Interviewer: The target is the flagellar FliJ protein from Granulicatella, with this sequence: MEQNEVIQNSIRTKQRILEQLEEDYLSSCRDFERKNNELYDIKAKLLKISEEKCQIAYQYLQKQNSDNTEAISRLNHFSSNVYNEIISSFMKHQKNLEEKQSQVKDEYKKRQYVLRKEIDELYYKQRELNSDTQELKGE

The starting minibinder is: MSSKERIEKAARDFVSDLPLDEETKEELVKILVDFLLIFIEDLGFIDTDELVNKVIKILLKAKRKSMQ

A model of the two together, with the target as the first chain:
Amino acid sequence: MEQNEVIQNSIRTKQRILEQLEEDYLSSCRDFERKNNELYDIKAKLLKISEEKCQIAYQYLQKQNSDNTEAISRLNHFSSNVYNEIISSFMKHQKNLEEKQSQVKDEYKKRQYVLRKEIDELYYKQRELNSDTQELKGE
Amino acid sequence: MSSKERIEKAARDFVSDLPLDEETKEELVKILVDFLLIFIEDLGFIDTDELVNKVIKILLKAKRKSMQ
Repeated sequence: MEQNEVIQNSIRTKQRILEQLEEDYLSSCRDFERKNNELYDIKAKLLKISEEKCQIAYQYLQKQNSDNTEAISRLNHFSSNVYNEIISSFMKHQKNLEEKQSQVKDEYKKRQYVLRKEIDELYYKQRELNSDTQELKGE
Repeated sequence: MSSKERIEKAARDFVSDLPLDEETKEELVKILVDFLLIFIEDLGFIDTDELVNKVIKILLKAKRKSMQ
């Protein structure tokens, strides 16, 4: 009777830990989505600012009554290099974010598996105790 | 030298040999510095020195390419 209650308390404790583990994982998934959305927002902001600032520079040069062919060529290369750096930096940070979340998921799955296995073993042990108790009573 | 001073120096070098009057060069430097400081602030999840070096490389690569 007291051993059966100790096993049942262990099951309840591990079930609470499993519930908390799932809640923590779901919270991590929401954090991942928020950070991913922030990366897209930063990318969009930087591309917009880059276009606006480069356009200001192009318009200023076009108002001048001088040969600006070399200046425009240089500004074109600058604009292209800025665009490529924004895209490259976005992809690198997105990949790092995805790798971190993949590690969180793998760790969650491992801990989930261990806890479920431990609960199953406790249920099996409880069945053995109940079966032994039933044999003593029923003869 | 501060990160802002390094960026200003690189922007001045970027325009220095262009066939433009000094007033035009100075305005382009202002536009570039204003933009590059915003660029650095919004990519602030990278180490500050690494980011300044990337900005300087962007300017140097664009200058080199335009001279080809």

All structures and binding effects here are predictions, not measurements, and may be mistaken.

What does the swap L43F do?

Designer: It ranks better than the starting design. L43, in the binder's second helix, rests against target L46. Phenylalanine keeps that contact and also reaches target S89, while nearby binder F45 picks up target L39. The larger ring probably covers this stretch of the target's helices more fully. L43F becomes the reference, the best design so far, on which the next swap is made.

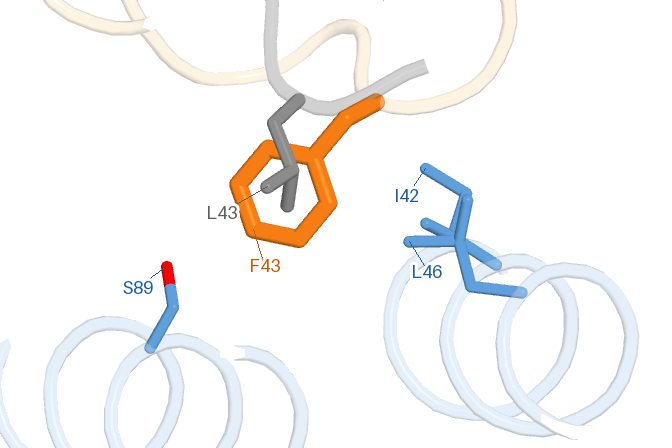
L43F is shown with the old side chain in gray, the new one in orange, and target I42, L46 and S89 in blue. The close-ups each come from a single predicted structure, whose polar contacts are dashed; the discussion ignores those that don't recur across predictions.

Interviewer: How does F14W+F45K fare?

Designer: It is predicted to bind worse, so the reference stays. In the first helix, W14 keeps the backbone hydrogen bond and packing with target R74 but loses target F78. In the second, F45 lies against target L39, I42 and H93. Lysine retains only I42 and brings a positive charge near the target's own K45. Binder D42 and I46 gain some contacts, apparently too little to compensate. Either swap, or both, could be responsible.

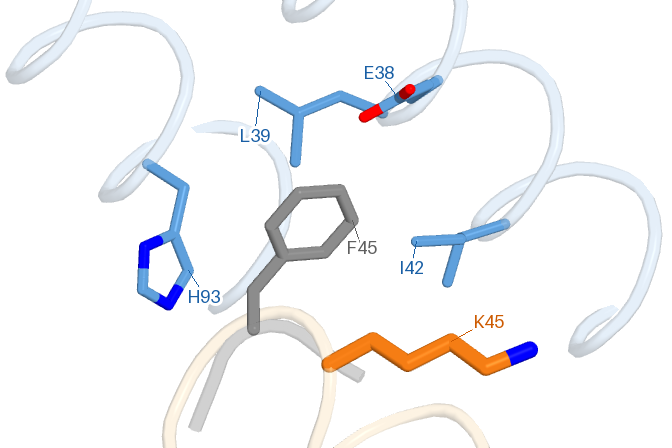
F45K is shown with target E38, L39, I42 and H93.

Interviewer: What about D42E?

Designer: The modelled interaction gets stronger. At this second-helix position, both acids touch target K45 and form a salt bridge with it. Glutamate is one methylene longer and also meets target I49, so its reach may let it pair with the charge while lying more snugly on the surface. The reference is now L43F+D42E.

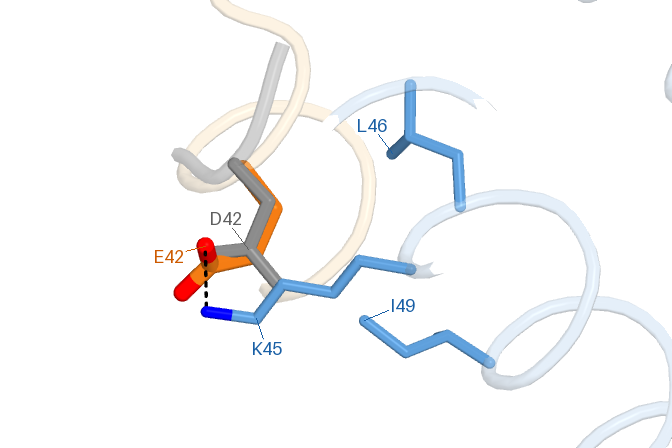
D42E is shown with target K45, L46 and I49.

Interviewer: What happens with F35I+F45K?

Designer: This design is expected to enhance affinity. In the middle of the second helix, I35 keeps phenylalanine's contacts with target S50, K53, F78 and V82, losing I49. Binder K45 gives up all the old ring's packing and a backbone hydrogen bond to target H93, and again sits near target K45. Elsewhere, binder L20, L28 and I31 gain target Q64, A57 and K53 respectively, while binder F14, P19 and F39 lose contacts.

The smaller residue at 35 may let the helix settle differently, but the contacts don't clearly explain the gain, and neither swap can take the credit alone. Both carry forward, making the reference L43F+D42E+F35I+F45K.

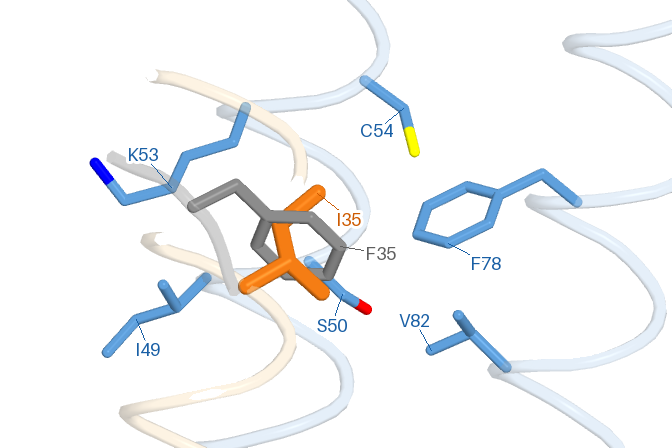
F35I is shown with target I49, S50, K53, C54, F78 and V82.

Interviewer: And E42D on that reference?

Designer: It ranks worse, and E42 stays. Aspartate still forms the salt bridge with target K45 and touches target L46, but its other packing shifts from target K45 to I42. Among other rearrangements, binder D47 loses its hydrogen bond to target H93. Glutamate comes out ahead in both backgrounds, which suggests that length matters here even when the charge is the same.

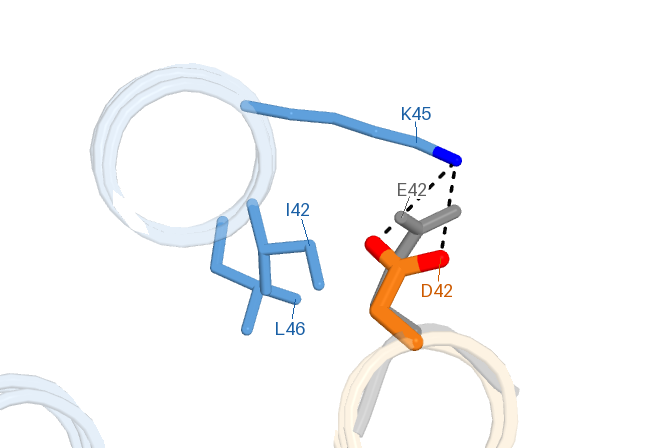
E42D is shown with target I42, K45 and L46.

Interviewer: What does K63E do?

Designer: Predicted binding is about the same. K63, in the binder's third helix, lies against target R74 despite their shared positive charge. Glutamate removes that repulsion but only grazes the arginine and forms no salt bridge. Relieved repulsion and lost packing may cancel out. The reference keeps K63.

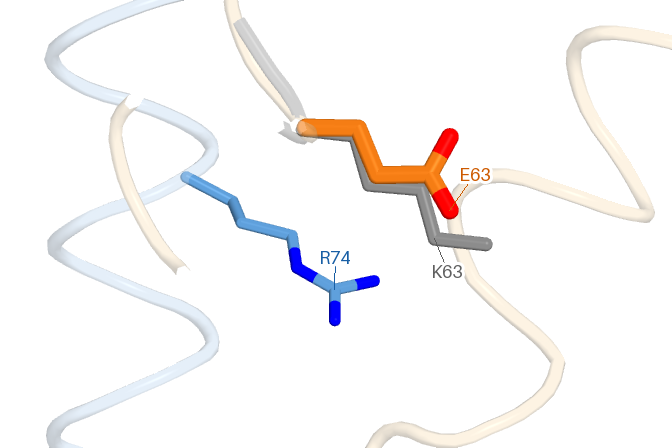
K63E is shown with target R74.

Interviewer: How about K61H?

Designer: It ranks level with the reference and isn't kept. Lysine and histidine alike only brush target N81 from this third-helix position, so there seems to be little to gain or lose. A new contact between binder S66 and target H77 makes no evident difference.

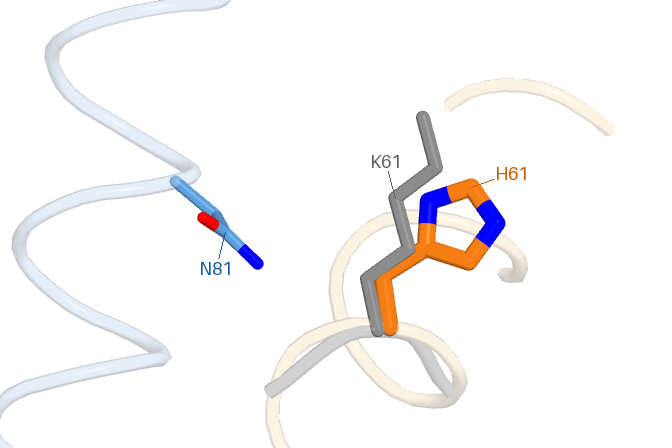
K61H is shown with target N81.

Interviewer: What comes of L20I?

Designer: The modelled interaction is essentially unchanged. L20, in the loop between the binder's first two helices, touches target L61, Q64 and A71. Isoleucine branches closer to the backbone and loses A71, while binder E27 gains a hydrogen bond to target Y60. Either hydrophobic shape appears acceptable, and L20 remains.

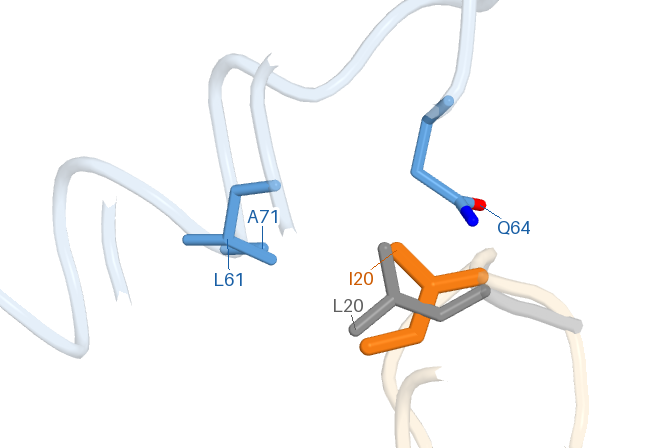
L20I is shown with target L61, Q64 and A71.

Interviewer: How does I58T+S66E compare?

Designer: It is expected to reduce affinity, and neither swap is kept. Both lie in the third helix. I58 nestles among target F78, N81, V82 and E85, with a backbone hydrogen bond to N81, whereas the smaller, more polar threonine only skims N81 and E85. Binder S66 hydrogen-bonds to target R74, but glutamate rests on target H77 instead of pairing with that arginine. Binder A62 also loses target F78. Lost hydrophobic packing and the lost bond to R74 are both plausible causes.

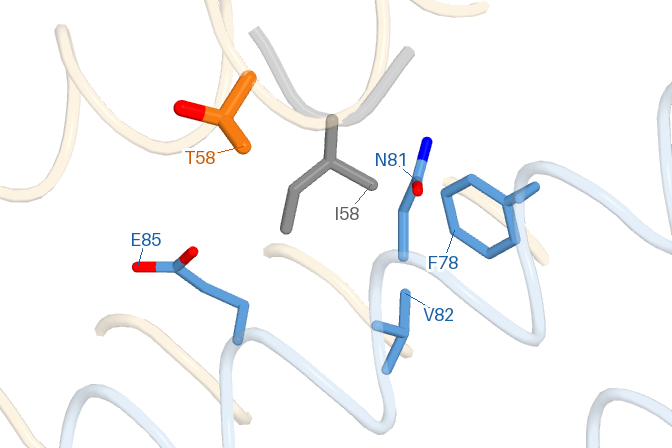
I58T is shown with target F78, N81, V82 and E85.

Interviewer: And K65T?

Designer: No real change in affinity is expected. Near the end of the third helix, threonine touches target H77 just as lysine does. That contact seems to need neither a long side chain nor a positive charge. The reference keeps K65.

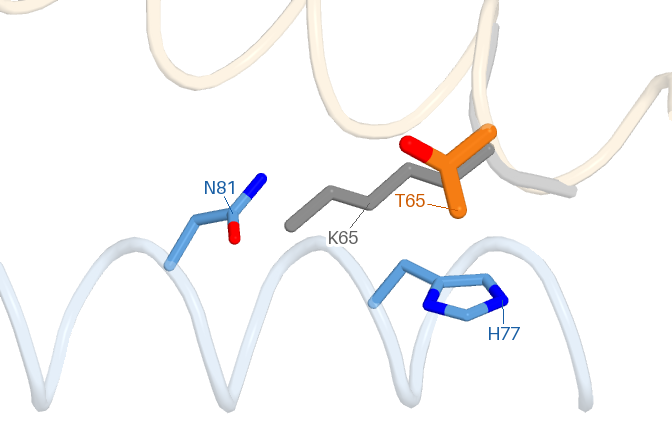
K65T is shown with target H77 and N81.

Interviewer: What happens with F39E?

Designer: The modelled interaction gets weaker. F39, in the second helix, lies across target E85 and I86. Glutamate loses that packing and places a negative charge beside E85, and binder D47's hydrogen bond to target H93 also disappears. Trading a nonpolar contact for charge repulsion is the likely cost, so F39 stays.

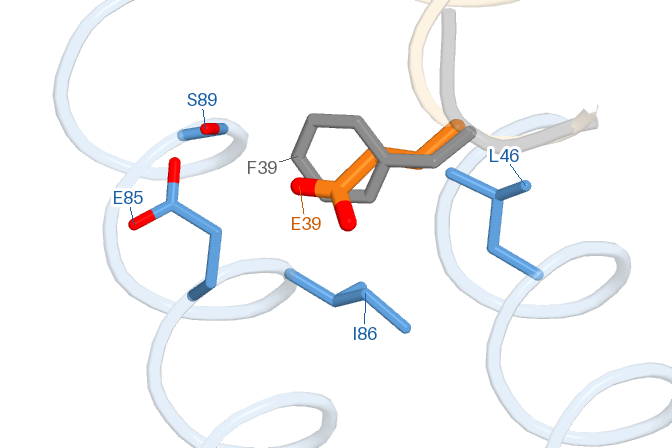
F39E is shown with target L46, E85, I86 and S89.

Interviewer: What about E42I+K63R?

Designer: This design is predicted to bind far worse and is dropped. Isoleucine at binder position 42 touches target I42 and L46 but cannot form glutamate's salt bridge with target K45. Binder I38 and I46 lose packing too. At 63, arginine behaves much like lysine, lying against target R74 with the same charge. The missing salt bridge is the more obvious suspect, although the pairing leaves a contribution from K63R open.

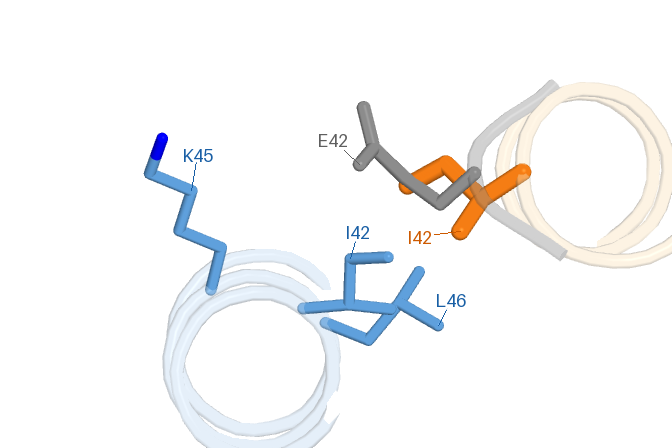
E42I is shown with target I42, K45 and L46.

Interviewer: How does F14V fare?

Designer: It ranks about the same. Valine preserves both the backbone hydrogen bond and the packing with target R74. In this reference, binder F14 already has no contact with target F78, which may be why the ring is dispensable. With no clear gain, F14 stays.

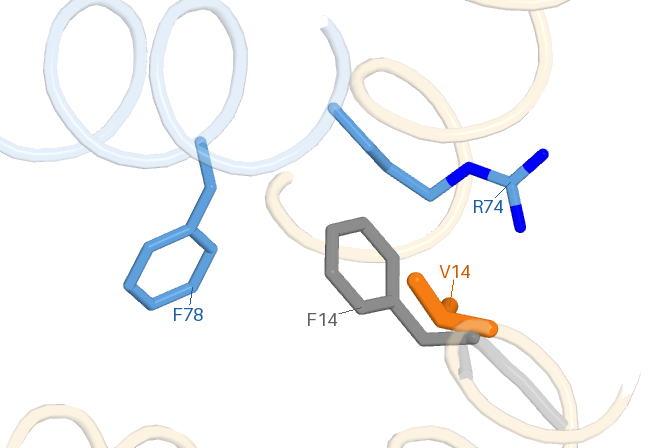
F14V is shown with target R74 and F78.

Interviewer: What does P19N+K61S do?

Designer: Predicted affinity holds steady. P19, in the binder's first loop, has only glancing contact with target Q64, S66, D67 and E70, and asparagine just brushes target S66 and D67. Serine at 61 stays on the fringe of target N81, as lysine does, while binder K65 gains a hydrogen bond to N81. Both swapped positions look peripheral, and the reference is unchanged.

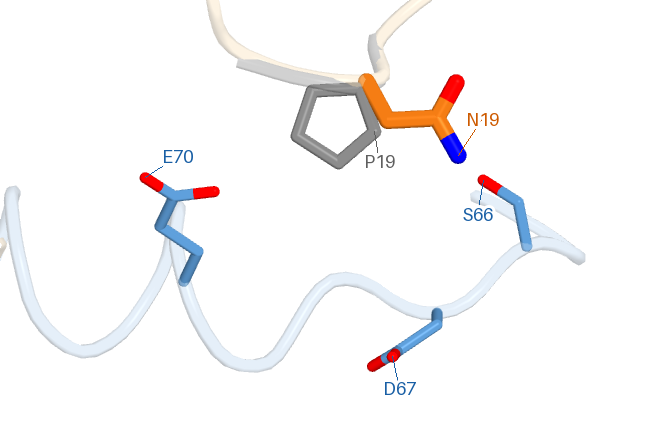
P19N is shown with target S66, D67 and E70.

Interviewer: And F39Y?

Designer: The modelled interaction is about as strong as before. Tyrosine keeps the ring against target E85 and I86, and its hydroxyl adds a hydrogen bond to target S89. That brings no clear benefit, perhaps because it only replaces bonds to water. Together with F39E, this suggests that the ring's packing is what counts. F39 remains.

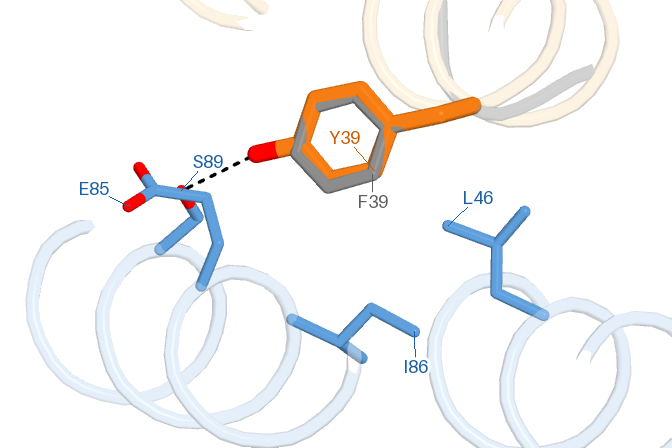
F39Y is shown with target L46, E85, I86 and S89.

Interviewer: How does L36I+I58N compare?

Designer: It ranks worse and isn't kept. In the second helix, I36 touches target F78 as leucine does. N58 keeps the backbone hydrogen bond to target N81 and adds a hydrogen bond to target E85, but loses isoleucine's packing, including that on target F78 and V82. Binder I38 and I46 also lose contacts. As with I58T, a polar residue seems a poor substitute at 58, though each comes with a second swap.

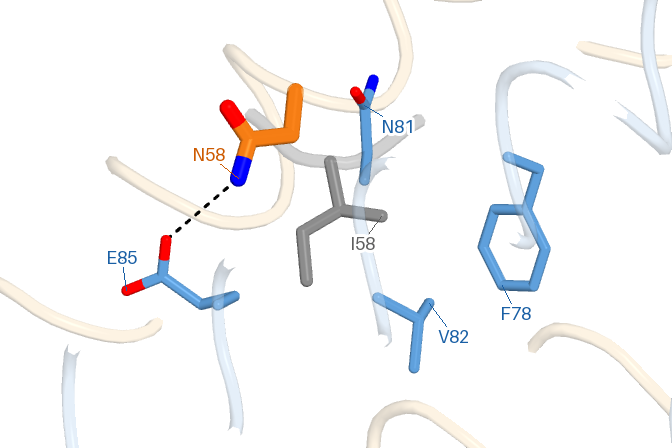
I58N is shown with target F78, N81, V82 and E85.

Interviewer: Which design is best overall?

Designer: The one carrying F35I+D42E+L43F+F45K. It ranks far better than the start, and its interface is predicted with confidence. Its sequence is: MSSKERIEKAARDFVSDLPLDEETKEELVKILVDILLIFIEEFGKIDTDELVNKVIKILLKAKRKSMQ

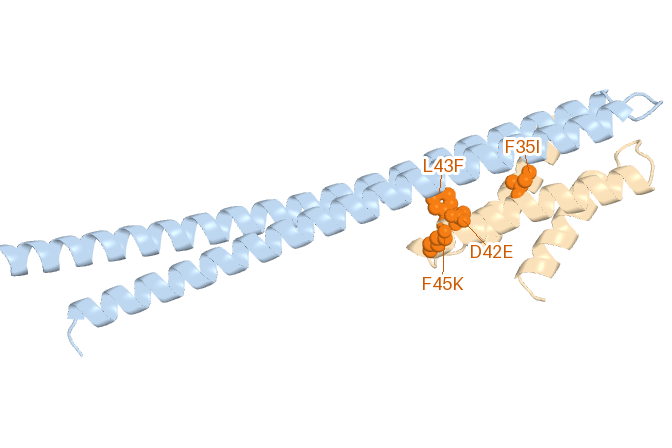
The whole final complex is shown with the target in pale blue, the binder in pale orange, and side chains that differ from the start as orange spheres.

Interviewer: What does this target want from a binder?

Designer: The predictions favor a long hydrophobic face flanked by matching charges. Binder L28 and I31 cover the area around target A57, while binder L32, I35, L36, I58, L59 and A62 gather around target F78. Binder D17, D34, E42 and K54 form salt bridges with target R74, K53, K45 and E85 respectively, though of these only position 42 is varied.

The clearest predicted preferences are glutamate over aspartate at binder position 42, phenylalanine over leucine at 43, and an aromatic ring over an acid at 39. Paired swaps suggest keeping a hydrophobic side chain at 58, and I35 and K45 are supported only as a pair. Binder positions 19, 20, 61 and 65 tolerate the swaps tried without benefit, as do 14 with valine and 63 with glutamate.

The predictions argue against placing an acid at 39 beside target E85 and, less certainly, against removing the acid that pairs with target K45 or making 58 polar. They favor preserving nonpolar packing over trading it for an extra hydrogen bond.